# A nanobody against an HMG box protein from Stentor coeruleus

A glutamate on one helix stood out at this site on the HMG box domain-containing protein from Stentor coeruleus. The starting nanobody, a VHH of 126 residues, gathered its CDR1 around it, pairing the charge with an arginine and laying nonpolar side chains alongside.

Target sequence: MKAPKKPLSAFMIFSIEKRQDVAQEHPEFRANDILKTIALMWKNMSDDEKHVYNQLQKEGRQAYEQEIAVYNQKNMNANIRATNNQRGNDDDSDDYDAC

Starting nanobody: EVQLVESGGGLVQAGDSLRLSCTASGRTALIKNMAWFRQAPGKEREFVSVINWSGGSTDYADSVRGRFSISADSAKNTVYLQMNSLKPEDTAVYYCAVEGITRPSGPNNPDGYDHWGQGTQVTVSS

All structures here were predicted, and every verdict on binding was computed from their interfaces rather than measured. Numbering runs sequentially along each chain, without an antibody scheme. Each mutant was made from the best design so far, the parent sequence, and compared with it.

## CDR1 and the target's E17

The first mutant, L30F, replaced a CDR1 leucine that lay against the target's I13 and E17. By the model it was less likely to bind, so leucine stayed. The mutant could not be placed reliably on the target, leaving only the inference that a rigid ring fitted this spot less well than a smaller aliphatic group.

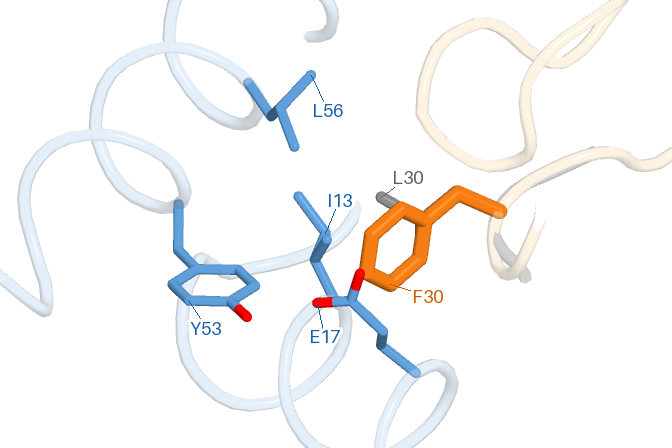
L30F overlaid on the parent's pose, with the old side chain in gray, the new one in orange and the target's I13, E17, Y53 and L56 in blue. These views use one predicted model apiece and draw its polar contacts as dashes; a bond that most other predictions lack is treated as absent in the text.

Next door, A29Y put a tyrosine where an alanine had rested on the target's E17. This also lowered the predicted chance of binding and was dropped. No trustworthy pose emerged, but a space that suited a methyl group may have been too tight for a phenol.

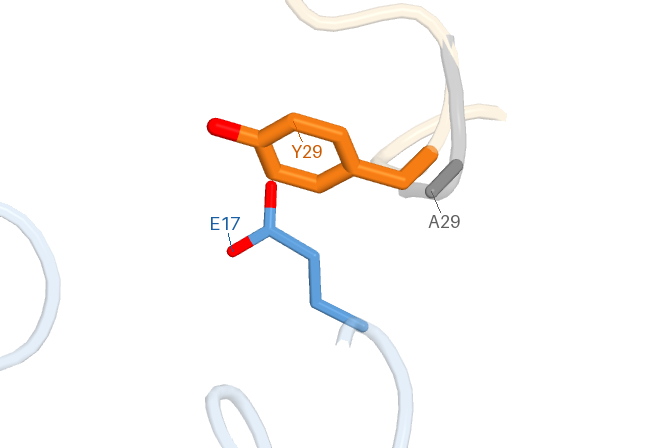
A29Y superimposed on the parent's pose, beside the target's E17.

K32A removed a CDR1 lysine that sat near another positive charge, the target's K5. The model found binding about as likely as before, and the parent sequence was kept. The alanine made no lasting contact. Elsewhere, the binder's P104 gained a backbone hydrogen bond to K5, while its R27 lost contact with the target's V52. Either the repulsion was minor or these shifts cancelled out.

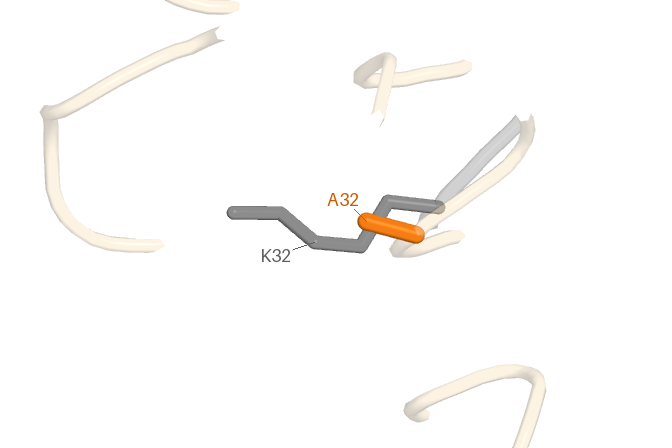
K32A, with no target residue near enough to draw.

## CDR3 along the target's helices

P107S changed a CDR3 proline that had no consistent contact with the target. The predicted likelihood of binding hardly moved, and the substitution was not adopted. Serine found no partner either, suggesting that the proline's restraint on the backbone mattered little in this setting.

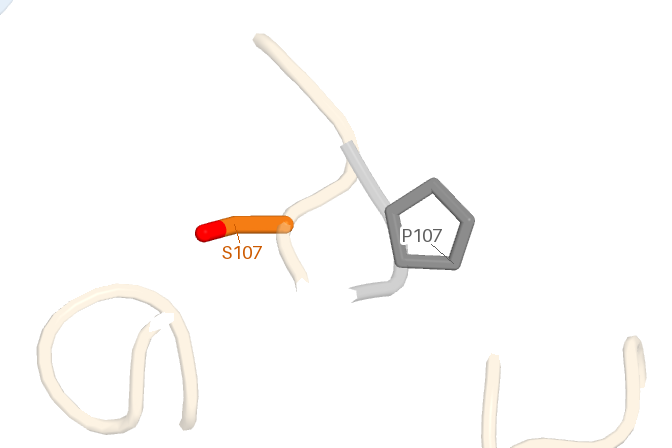
P107S, with no target residue within drawing range.

In R103Y, a CDR3 arginine that only grazed the target's A63 became tyrosine. The mutant was less likely to bind, by the model, and arginine was retained. With no dependable pose, the contacts offered no explanation, although a flexible cation plausibly suited the neighbourhood of the target's E59 better than a neutral ring.

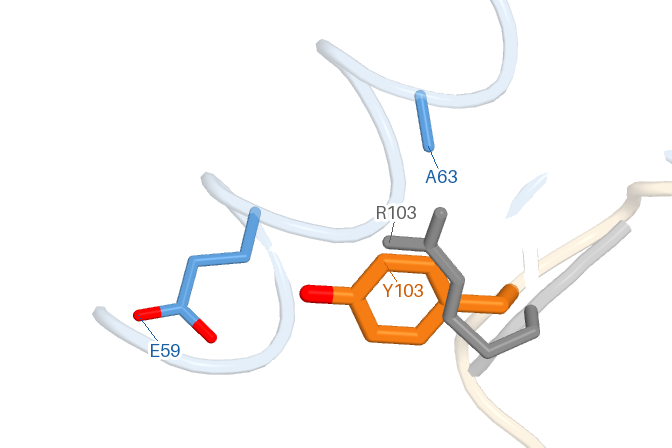
R103Y near the target's E59 and A63.

T102H replaced a CDR3 threonine that sat against the target's I13 and L56. Binding became more likely in the model, and this mutant became the parent sequence. Histidine kept those contacts and also reached the target's E59, lying against it and forming a hydrogen bond. The imidazole probably suited this boundary between nonpolar and acidic surface because it offers both a flat face and a donor. The binder's D114 now lay near E59 too, a possible repulsion that did not erase the gain.

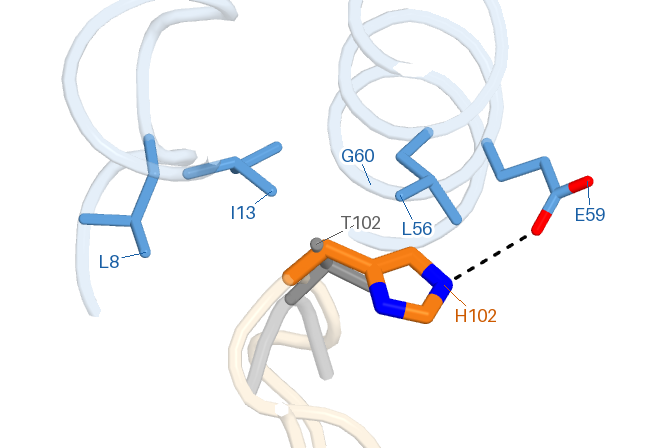
T102H among the target's L8, I13, L56, E59 and G60.

G100L/I101V altered adjacent CDR3 residues: a glycine with no stable contact, and an isoleucine that by then lay on the target's I13 and I16. The model judged the pair more likely to bind, and both were carried forward. L100 brushed the target's L56, V101 settled on L8 and I16, and the binder's L30 now reached I16 as well. The hydrophobic surfaces may have meshed better, but neither substitution could be credited separately.

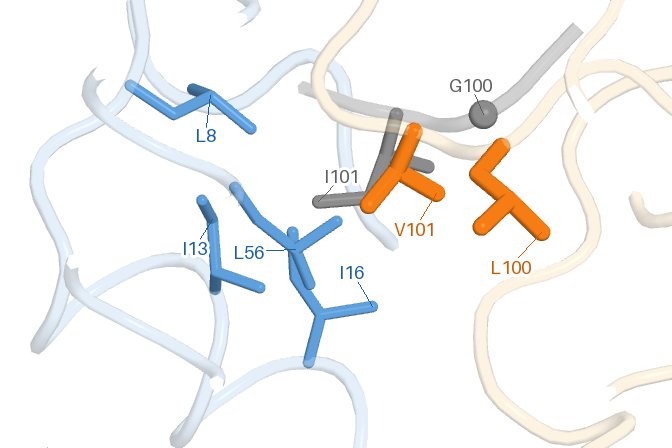
G100L/I101V with the target's L8, I13, I16 and L56.

## CDR2 and the margin of CDR3

N52S/P107S combined a CDR2 substitution with the earlier proline replacement, at positions that made no regular contact with the target. This mutant was more likely to bind, by the model, and took over as the parent sequence. Neither serine engaged the target, so the contacts did not explain the gain. P107S alone had been neutral, which hinted at N52S or the combination, but that test used a different parent.

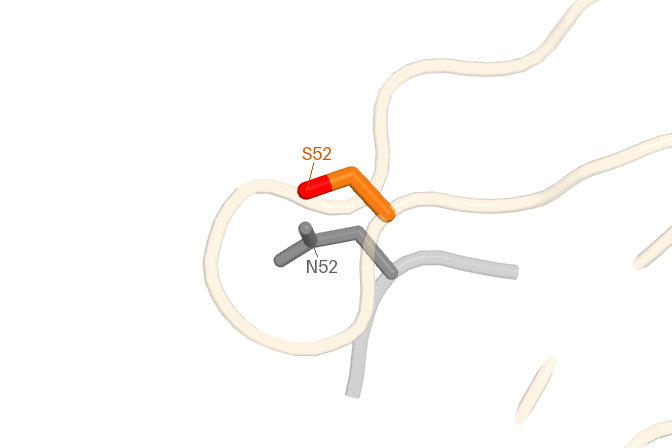
N52S, with no target residue close enough to appear.

## The CDR3 contact stretch and the CDR1 arginine

H102V exchanged the histidine, which lay on the target's L56 and hydrogen-bonded to E59, for valine. Predicted binding became far less likely, and histidine stayed. Valine touched the target's I13 and L56, much as threonine had, but offered nothing to E59. A salt bridge that the binder's R103 had by then formed with E59 also disappeared. Both short, branched residues thus fared worse than histidine, probably because they could not reach the glutamate.

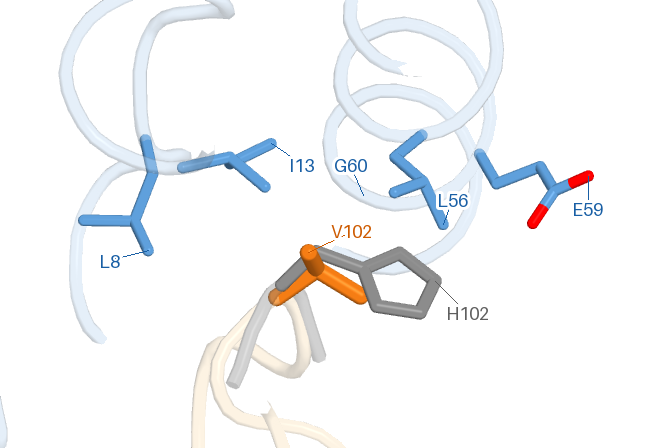
H102V amid the target's L8, I13, L56, E59 and G60.

P104H replaced a CDR3 proline that nestled against the target's A63, Y64 and E67 and shared a backbone hydrogen bond with K5. The model made this mutant much less likely to bind, and it was discarded. Histidine touched and hydrogen-bonded to E67 but lost the other contacts, and the binder's S105 lost its own bond to E67. Proline's compact ring and restricted backbone seemed to matter more than a new polar contact.

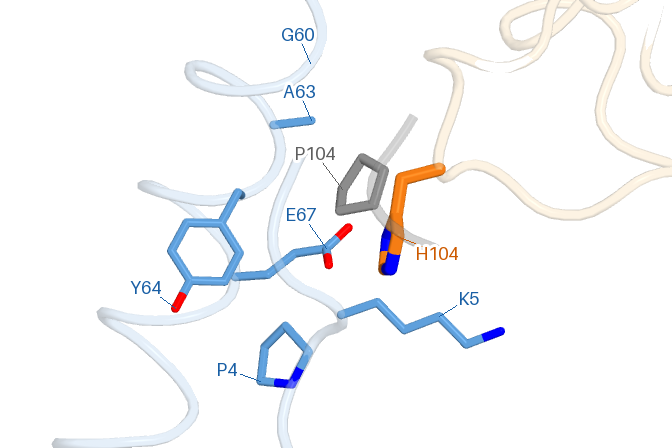
P104H with the target's P4, K5, G60, A63, Y64 and E67.

R27G/S105Q changed both loops. In CDR1, R27 had formed a salt bridge with the target's E17 and a hydrogen bond to Y53, while S105 in CDR3 had bonded to E67. The result was less likely to bind, by the model, and the parent sequence stood. Glycine held no contact, and glutamine lay against the target's P4 instead of bonding to E67. Lost polar contacts at either position could have been responsible.

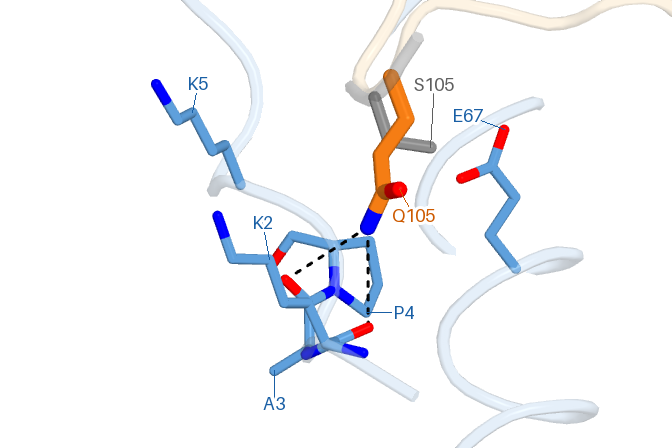
S105Q near the target's K2, A3, P4, K5 and E67.

R27W/P104S replaced the same arginine, partner to the target's E17 and Y53, together with the proline that met K5, A63, Y64 and E67. The computed chance of binding fell steeply, and neither substitution was kept. The complex could not be modelled with confidence. Tryptophan cannot form a salt bridge and serine lacks proline's ring, so both may have contributed.

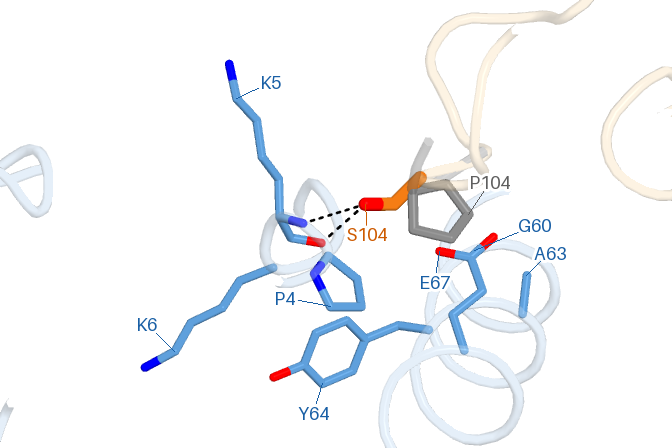
P104S with the target's P4, K5, K6, G60, A63, Y64 and E67.

V101M lengthened the CDR3 side chain seated on the target's L8 and I16. By the model, this mutant was far less likely to bind, so valine remained. Methionine only skimmed the same residues despite its greater reach. The patch apparently preferred a compact, branched shape to a flexible chain, even a hydrophobic one.

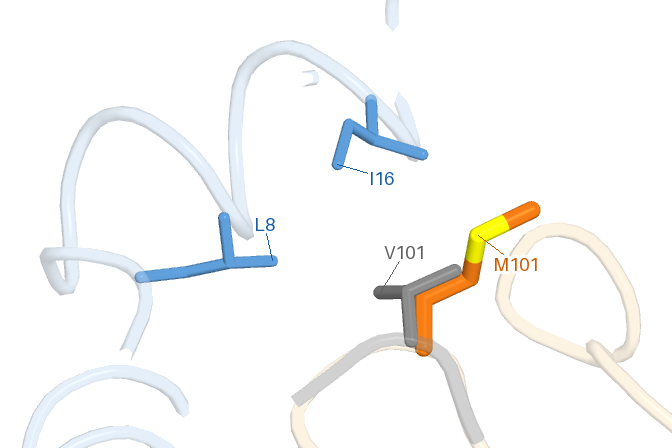
V101M beside the target's L8 and I16.

## The CDR3 flank

G106R placed an arginine at a CDR3 glycine that had no persistent contact with the target. The model rated it more likely to bind, and it became the parent sequence. The arginine had no settled partner either, leaving the gain unexplained by contacts. Longer-range attraction to acidic target residues, or a less flexible loop, were possible reasons.

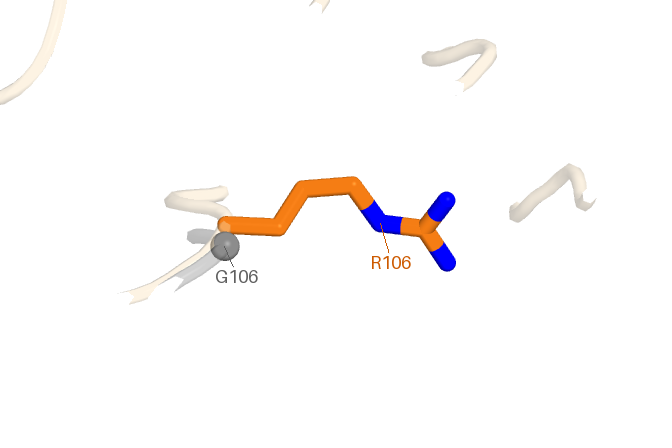
G106R, with no target residue near enough to be shown.

## Around the target's I16, E17 and E59

R27K/L30G changed the CDR1 arginine that held the target's E17 and Y53, and the leucine that covered I13, I16 and E17. Binding was much less likely in the model, and the pair was set aside. No reliable placement was found. Lysine kept the charge but not arginine's hydrogen-bonding geometry, and glycine gave up the nonpolar side chain altogether; either loss might have unsettled the loop.

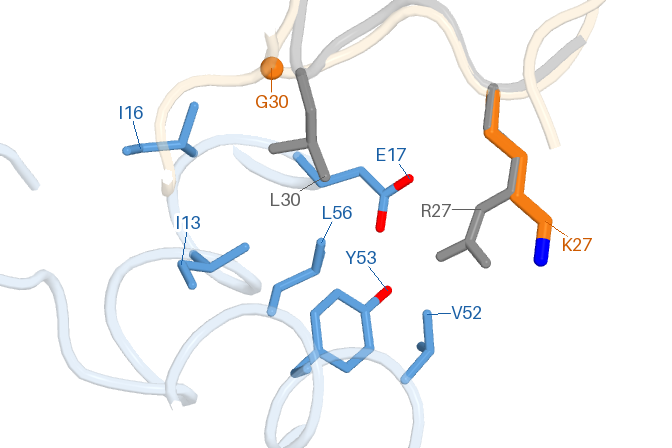
R27K/L30G overlaid on the parent's pose, with the target's I13, I16, E17, V52, Y53 and L56.

A29S/V101L modestly enlarged the alanine resting on the target's E17 and the valine on L8 and I16. This mutant came out less likely to bind, by the model, and was not carried forward. Serine made only glancing contact with I16 and E17, while leucine kept I16 but lost L8. The fit seemed poorer at both positions, though their effects could not be separated.

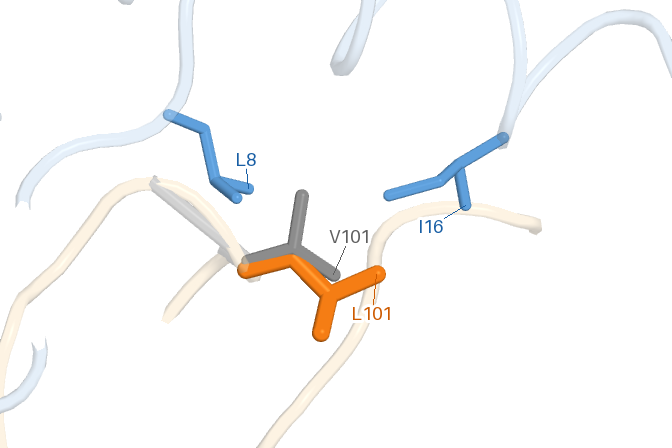
V101L next to the target's L8 and I16.

R103S shortened the CDR3 arginine that formed a salt bridge with the target's E59. The model found the mutant far less likely to bind, and arginine was kept. Serine did not engage the target, and the neighbouring P104 lost both its backbone bond to the target's K5 and its contact with Y64. Arginine, also preferred to tyrosine earlier, probably helped position the loop as well as pairing the charge.

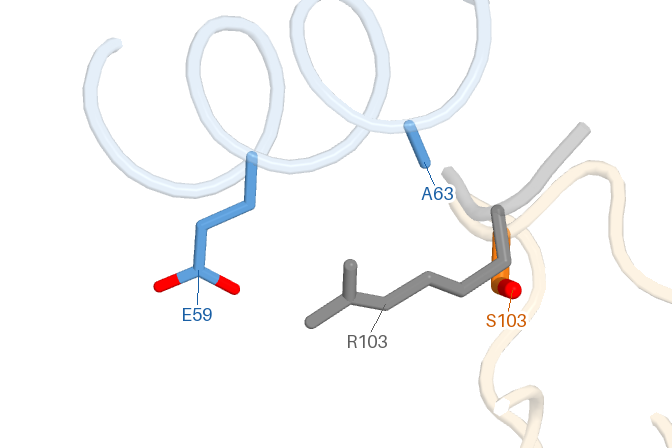
R103S near the target's E59 and A63.

## The interface as a whole

The best design carried N52S/G100L/I101V/T102H/G106R/P107S. By the model it was far more likely to bind than the starting nanobody, and its interface was predicted with confidence.

Final nanobody: EVQLVESGGGLVQAGDSLRLSCTASGRTALIKNMAWFRQAPGKEREFVSVISWSGGSTDYADSVRGRFSISADSAKNTVYLQMNSLKPEDTAVYYCAVELVHRPSRSNNPDGYDHWGQGTQVTVSS

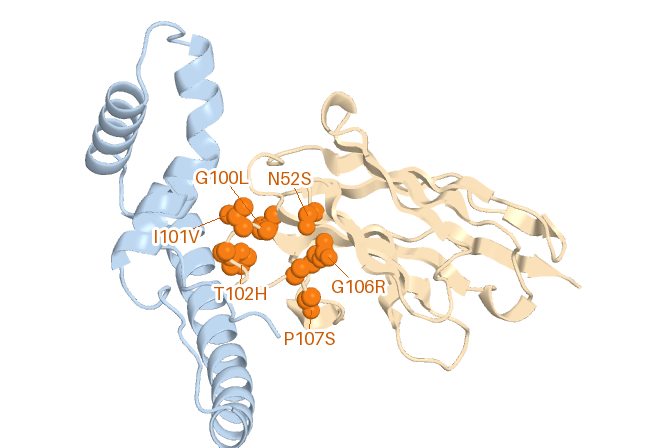
The final complex, with the target in pale blue, the binder in pale orange and the side chains that differ from the start as orange spheres.

The predictions favored a binder that covered the target's nonpolar surface while supplying partners for the surrounding glutamates. In CDR1, that meant arginine at 27 for the target's E17 and Y53, a small alanine at 29 against E17, and leucine at 30 across I13, I16 and E17. The case for R27 rested on its contacts and on double mutants only.

In CDR3, the model preferred a compact, branched residue at 101 for the target's L8 and I16, histidine at 102 spanning L56 and E59, and arginine at 103 paired with E59. Proline at 104 fitted among the target's P4, A63, Y64 and E67 with its backbone bonded to K5, and serine at 105 supplied a hydrogen bond to E67. Positions with little or no contact, such as 52, 100, 106 and 107, left room for change. The predictions argued against aromatic rings at 29, 30 or 103, a long flexible chain at 101, replacing the proline at 104, and taking partners away from E17 or E59.